# A nanobody against a Pseudomonas GntR C-terminal domain-containing protein

Target sequence: MAAPDLEQTRQILHARRLTEITLVRLACQQPRRQLQPLRELIAQEREAIARDQRGPAIRLSGEFHLQLAEIAGNGPLAQFLGSLVPLTSLAIAQFEGQARNYCSWQEHSKIIDALQEADAEKAETLMNQHLAHLEQRLLGGL

Starting nanobody, numbered sequentially rather than by an antibody scheme: QVQLQESGGGLVQPGGSLRLSCAASGTIVSENFMGWYRQAPGKERELVASIDSDGKLDYAESVEGRFTISRDNVKNTLYLQMNSLKPEDTAMYYCRDIDLDSWGQGTQVTVSS

Folding the sequences together gives this model.
Amino acid sequence: MAAPDLEQTRQILHARRLTEITLVRLACQQPRRQLQPLRELIAQEREAIARDQRGPAIRLSGEFHLQLAEIAGNGPLAQFLGSLVPLTSLAIAQFEGQARNYCSWQEHSKIIDALQEADAEKAETLMNQHLAHLEQRLLGGL
Amino acid sequence: QVQLQESGGGLVQPGGSLRLSCAASGTIVSENFMGWYRQAPGKERELVASIDSDGKLDYAESVEGRFTISRDNVKNTLYLQMNSLKPEDTAMYYCRDIDLDSWGQGTQVTVSS
């Protein structure tokens, strides 16, 4: 699997934004949503970052999004997101090692808090901001 | 601007103890993920101990039971208590704010007879 170029990355992130704001809203509607697996992923990402394990940290950050999609309960959307997240992980890995500490876990934690409250508007805002920050880091924000 | 200043290193005999200090400014030690790292000559830098804002601790297997990470929130200082020191602990020790990826300049610890 080849890493996407700049334009491909922009389009993939746009597709992720459209898909993932829908998924966080759906996740807020799940009365038995299990958030513990998401918190465990954050803890594992935190540990990987502290140990400078860049590959695992990138993978765990992506797994957060895929696990959230499972909680949302729409199989086709989760499968579609599963085709996009690995491509953005490749883009992150190709970013020259200047980004030693790619710390998305704090933003993920705030999204989990919104899911716990079933606050769909907050969850959508936070996810949108999170993916905008990722876009800025990958594309230079300009 | 974040500044981290390590102190407390030195020469010590095997079995001895040292306490490293990391005075921080521009960041709040109790609110961030903090760690001590070391780099021995010819080796890669490794995590020695970490403490997060919730107080969760992590230690490298090689130092567990001998080293203790702690902090003083009033002094905004991170500590590493190093007991039962071995020659293998000889390294440059660094304080890091992991959330901000900010490093101190390091303090040398040498364990030899």

All structures and outcomes here come from computation, not from experiment.

## D58->N

Q: Binder D58, in CDR2, forms a salt bridge with target R51 and lies near the like-charged target E47. Is swapping the working design for the D58->N mutant predicted to improve binding?

A: No, it is a large setback, and the mutant has no reliable placement on the target. Asparagine keeps the size but drops the charge, so the attraction to R51 probably outweighs any repulsion from E47.

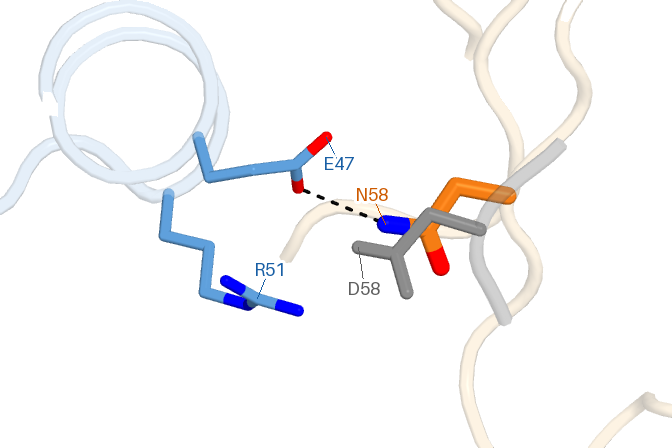
D58->N with target E47 and R51, showing the old side chain in gray, the new one in orange and target residues in blue. Dashes in these pictures mark polar contacts in a single prediction; the text follows the consensus of the predictions, so the two can differ.

## S53->K

Q: Binder S53, in CDR2, makes no lasting target contact. Is the predicted effect of S53->K on affinity enhancing, neutral or detrimental?

A: Neutral. Lysine finds no steady partner either, which likely explains why the added charge matters little. The working design keeps S53.

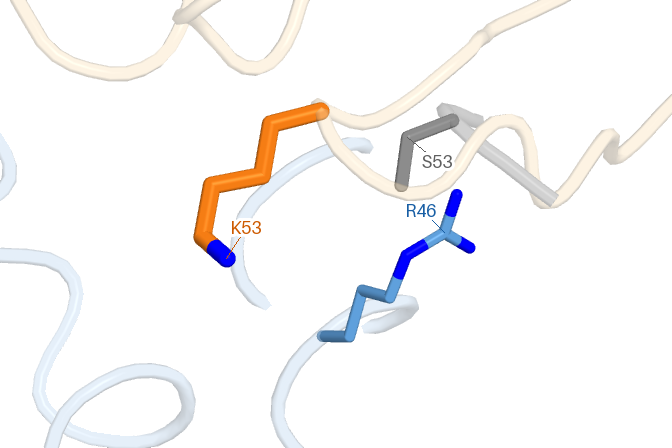
S53->K with target R46.

## S53->P + D58->N

Q: Binder S53 has no regular partner, while D58 pairs with target R51. Does S53->P + D58->N make the modelled association less stable?

A: Yes, much less stable, with no dependable binding position. Proline can constrain a loop, but D58->N alone already causes a large loss, so the effect of proline is unknown.

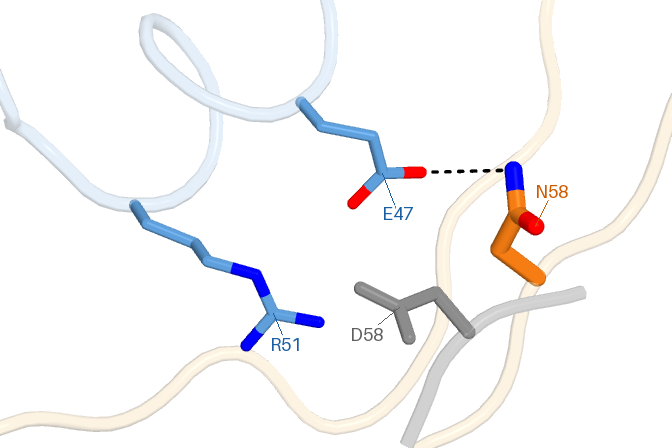
D58->N with target E47 and R51.

## D58->Y

Q: Binder D58 sits by target E47 and R51. Does the bulkier replacement D58->Y compromise predicted recognition?

A: Yes, severely, and the arrangement of the complex becomes uncertain. Tyrosine can stack against arginine, but here a ring seems no substitute for a negative charge. D58 stays.

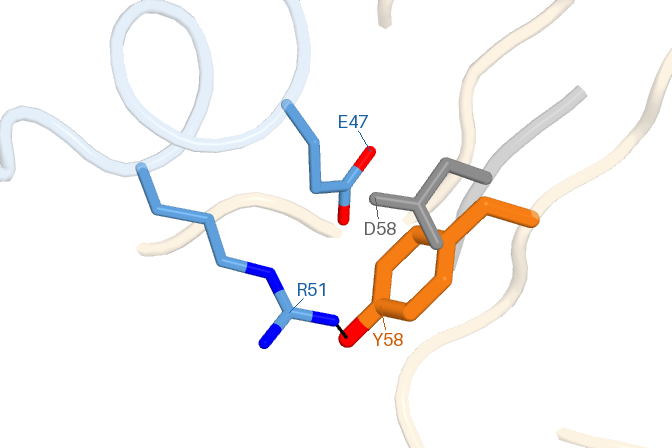
D58->Y with target E47 and R51.

## D52->L + L57->I

Q: In CDR2, binder D52 rests against target R46 and forms a salt bridge with it, while L57 has no stable contact. Would the D52->L + L57->I mutant be expected to bind better than the working design?

A: No, it falls far behind and cannot be placed reliably. Leucine offers no polar group to R46, a plausible cause, although the replacement at 57 may contribute.

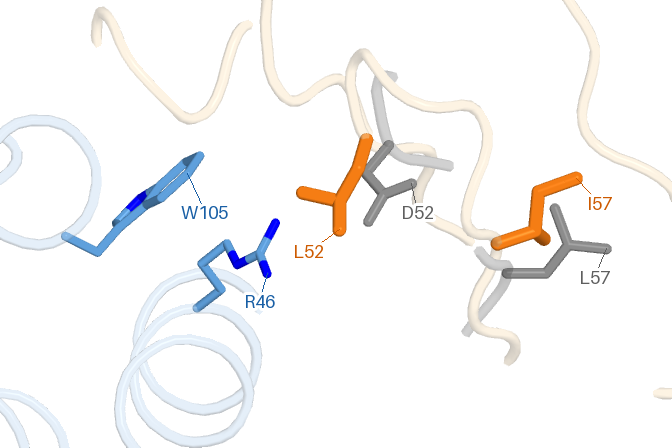
D52->L + L57->I with target R46 and W105.

## R96->I + D101->Y

Q: In CDR3, binder R96 forms a salt bridge with the target's D52, and binder D101 grazes target R100 and N101. How does R96->I + D101->Y affect predicted affinity?

A: The effect is detrimental, and the mutant's position is uncertain. Isoleucine cannot keep the salt bridge, which may explain the loss, but neither replacement is tested alone.

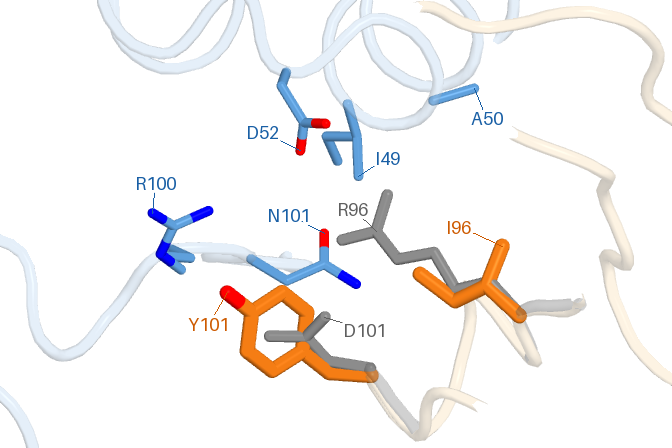
R96->I + D101->Y laid onto the earlier design's pose, with target I49, A50, D52, R100 and N101.

## D52->Q + Y59->K

Q: Binder D52 pairs with target R46, and Y59, also in CDR2, only brushes target R51. Does D52->Q + Y59->K destabilize the modelled association?

A: No, it becomes more stable, and this mutant is the new working design. Binder Q52 hydrogen-bonds to R46, while K59 still only brushes R51. Binder K56 gains a salt bridge with target E47, and binder D99 gains one with R46 and leans on target W105. Binder D58 is no longer close to E47.

A neutral, polar residue at 52 may let the loop settle by the acidic E47 while still engaging R46, though the two replacements share the credit.

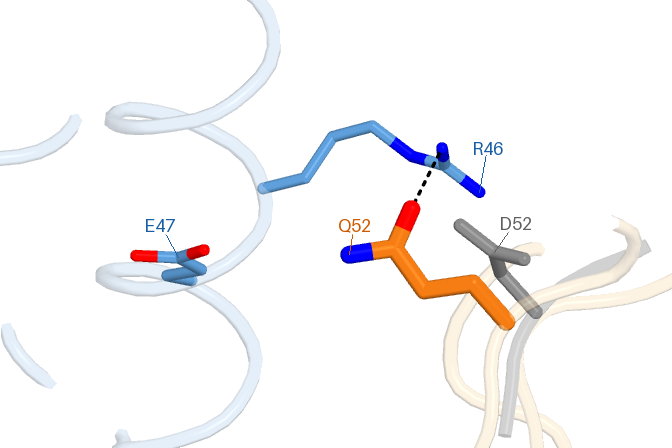
D52->Q with target R46 and E47.

## K56->A

Q: Binder K56, in CDR2, now forms a salt bridge with target E47. Does K56->A compromise predicted recognition?

A: Yes, badly, leaving no trustworthy arrangement of the complex. Alanine has neither charge nor reach, and since it is the only replacement, the salt bridge looks important. K56 stays.

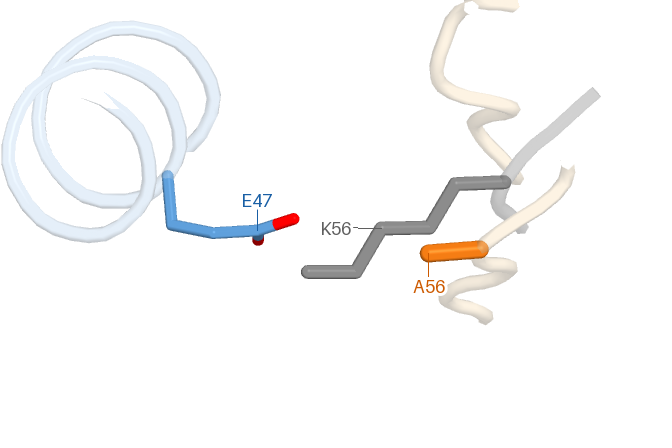
K56->A with target E47.

## D58->F + D101->I

Q: Binder D58 still pairs with target R51, while binder D101 now lacks a consistent contact. Is the D58->F + D101->I mutant a predicted improvement on the working design?

A: No, it is a large setback, with no reliable placement. As with asparagine and tyrosine at 58, the lost charge is the likely cause, although a contribution from I101 cannot be excluded.

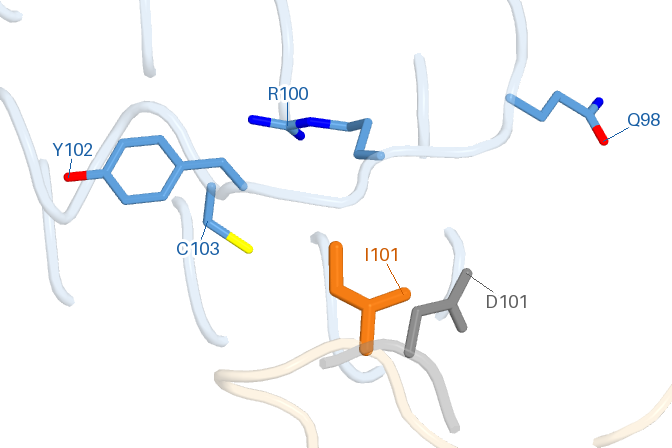
D101->I with target Q98, R100, Y102 and C103.

## K59->R

Q: Binder K59 makes only glancing contact with target R51. Is K59->R predicted to enhance affinity, reduce it or be neutral?

A: Neutral. Arginine keeps the charge and makes no lasting contact, suggesting that this side chain contributes little directly. The working design keeps K59.

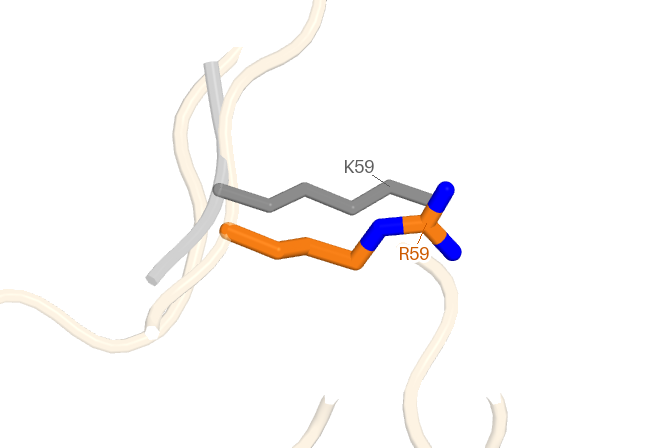
K59->R, with no target residue close enough to be drawn.

## K56->R + I98->V

Q: Binder K56 pairs with target E47, and I98, in CDR3, lies against target A50. Does K56->R + I98->V make the modelled association less stable?

A: No, stability rises, and both replacements enter the working design. R56 forms salt bridges with target E40 and E47 and packs against target A43 and E47, while V98 keeps the A50 contact. Binder Q52 gains a hydrogen bond to the A43 backbone and rests on R46, although binder D58 is again near E47.

Arginine's broad charged tip can span glutamates two helical turns apart. That is a likely source of the gain, but valine's share is not isolated.

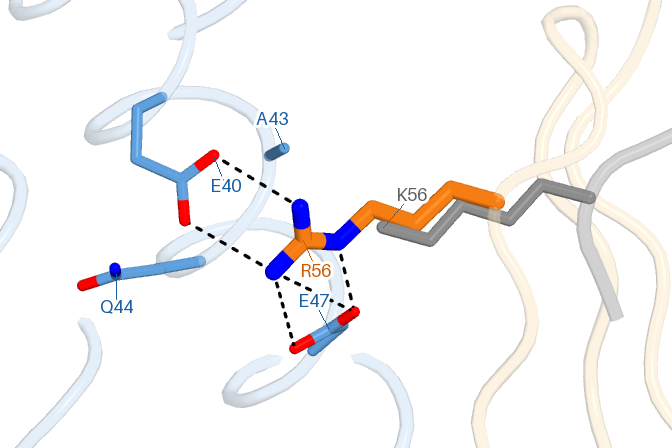
K56->R with target E40, A43, Q44 and E47.

## F33->L

Q: Binder F33, in CDR1, packs against target R46 and A50. Does F33->L compromise predicted recognition?

A: No, recognition improves, and L33 joins the working design. Leucine keeps the R46 contact but loses the one with A50, so contacts alone do not explain the gain. A smaller hydrophobic side chain may simply fit better.

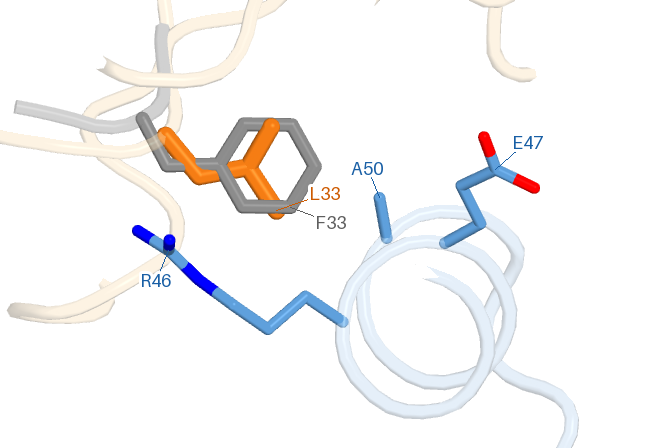
F33->L with target R46, E47 and A50.

## L33->G + L57->I

Q: Binder L33 rests on target R46, and L57 just reaches target E47. Would moving to the L33->G + L57->I mutant improve predicted binding?

A: No, it is a major setback, and the binding position becomes uncertain. Glycine leaves nothing to cover the hydrocarbon stem of R46 and may loosen the loop. However, L57->I appears in an earlier large loss too, so either replacement could be responsible.

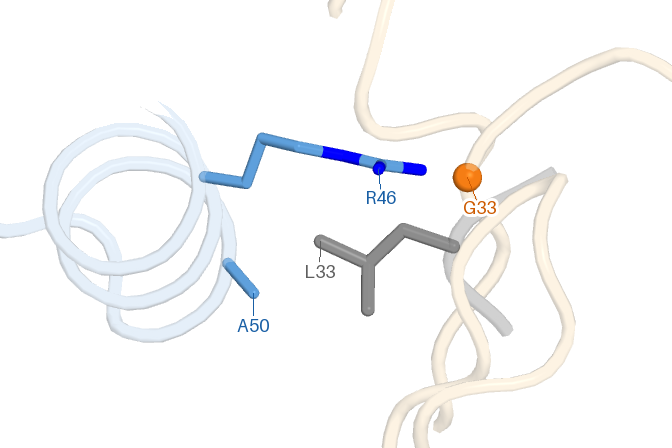
L33->G with target R46 and A50.

## R56->S + L100->S

Q: Binder R56 bridges target E40 and E47 and lies against A43, while binder L100, in CDR3, has no steady partner. Is R56->S + L100->S enhancing, neutral or detrimental for predicted affinity?

A: Detrimental. Neither serine holds a contact, and binder Q52 stops packing on target R46. Binder S50 and Q52 gain hydrogen bonds to E47, which apparently fall short of the lost salt bridges. This fits the alanine result at 56, though S100 may also matter.

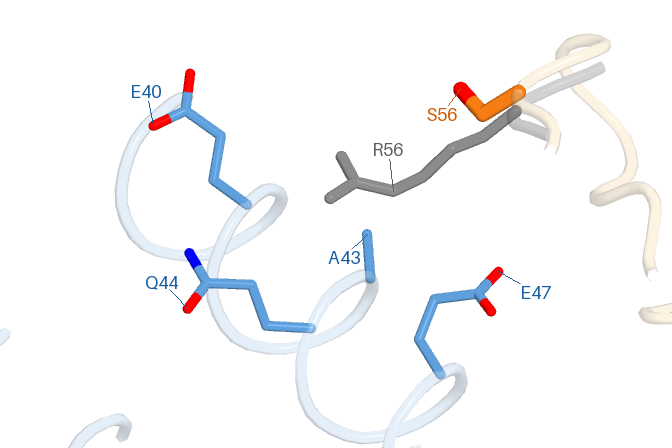
R56->S with target E40, A43, Q44 and E47.

## Q52->D + D101->E

Q: Binder Q52 hydrogen-bonds to the backbone of target A43 and packs against A43 and R46, while binder D101 has no regular contact. Does Q52->D + D101->E destabilize the modelled association?

A: Yes, greatly. Neither new residue makes a lasting contact, and binder R56 loses both its salt bridge and its packing with target E47.

Aspartate at 52 pairs with R46 in the starting design but does not here. It is shorter than glutamine and cannot donate a hydrogen bond, and its charge may disturb the pairing of R56 with E47. The effect of E101 is not separated.

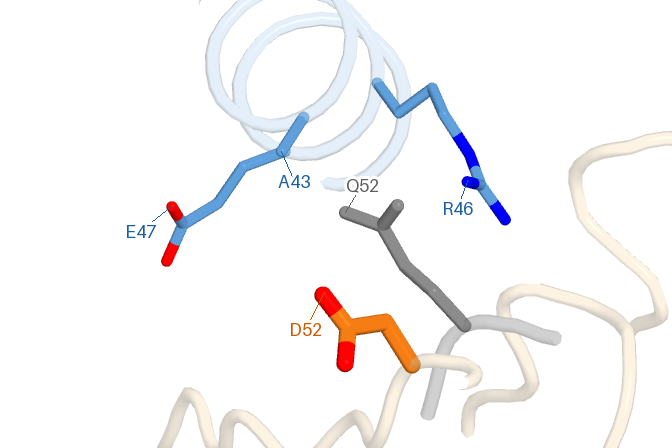
Q52->D with target A43, R46 and E47.

## V98->A

Q: Binder V98 packs against target A50. Does V98->A compromise predicted recognition?

A: Yes, recognition suffers, so V98 stays. Alanine hardly reaches A50. Binder L33 picks up contact with A50 and binder R96 regains its salt bridge with the target's D52, but these do not compensate. Isoleucine and valine both cover A50, so alanine is probably too small.

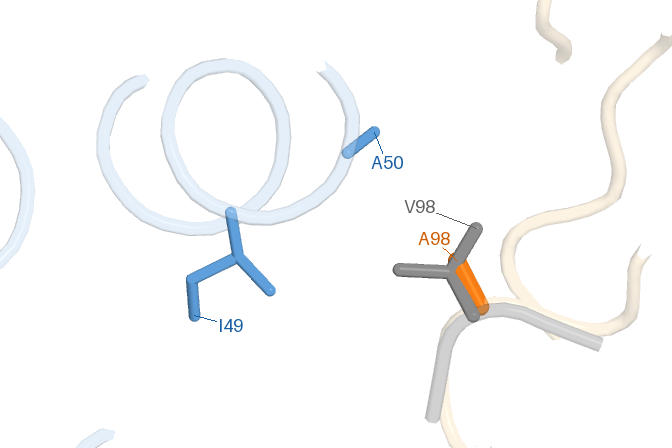
V98->A with target I49 and A50.

## The final design

The best design overall carries F33->L + D52->Q + K56->R + Y59->K + I98->V. It is predicted to bind far better than the starting nanobody, with moderate confidence in the modelled interface.

Final sequence: QVQLQESGGGLVQPGGSLRLSCAASGTIVSENLMGWYRQAPGKERELVASIQSDGRLDKAESVEGRFTISRDNVKNTLYLQMNSLKPEDTAMYYCRDVDLDSWGQGTQVTVSS

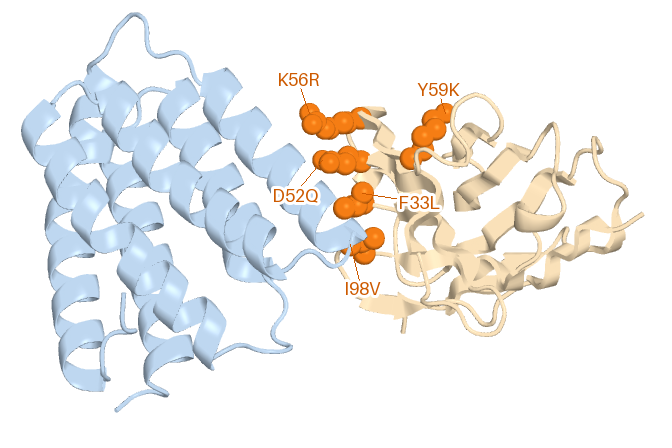
The whole final complex, with the target pale blue, the binder pale orange and side chains that differ from the start as orange spheres.

## What this target wants from a binder

The predictions favor a binder that matches the mixed charges along the target helix from E40 to R51. Binder position 56 wants a long, positive side chain, with arginine reaching both E40 and E47. Position 58 wants a negative charge for R51, even with E47 nearby. Position 52 does best in these designs as a neutral, polar glutamine against A43 and R46. Binder D99 pairs with R46 and rests on W105, though it is never varied.

Medium-sized hydrophobic residues are favored at binder 33, where leucine covers R46, and at 98, where valine covers A50. Binder Y37, in the framework, hydrogen-bonds to the A50 backbone, and the backbone of binder K59 hydrogen-bonds to R51. Lysine at 53 and arginine at 59 make little difference.

The clearest things to avoid, by these predictions, are removing the charge at 56 or 58 and shrinking 98 to alanine. Glycine at 33, leucine or a return to aspartate at 52, and isoleucine at 57 or 96 are also suspect, although each is seen only alongside another replacement.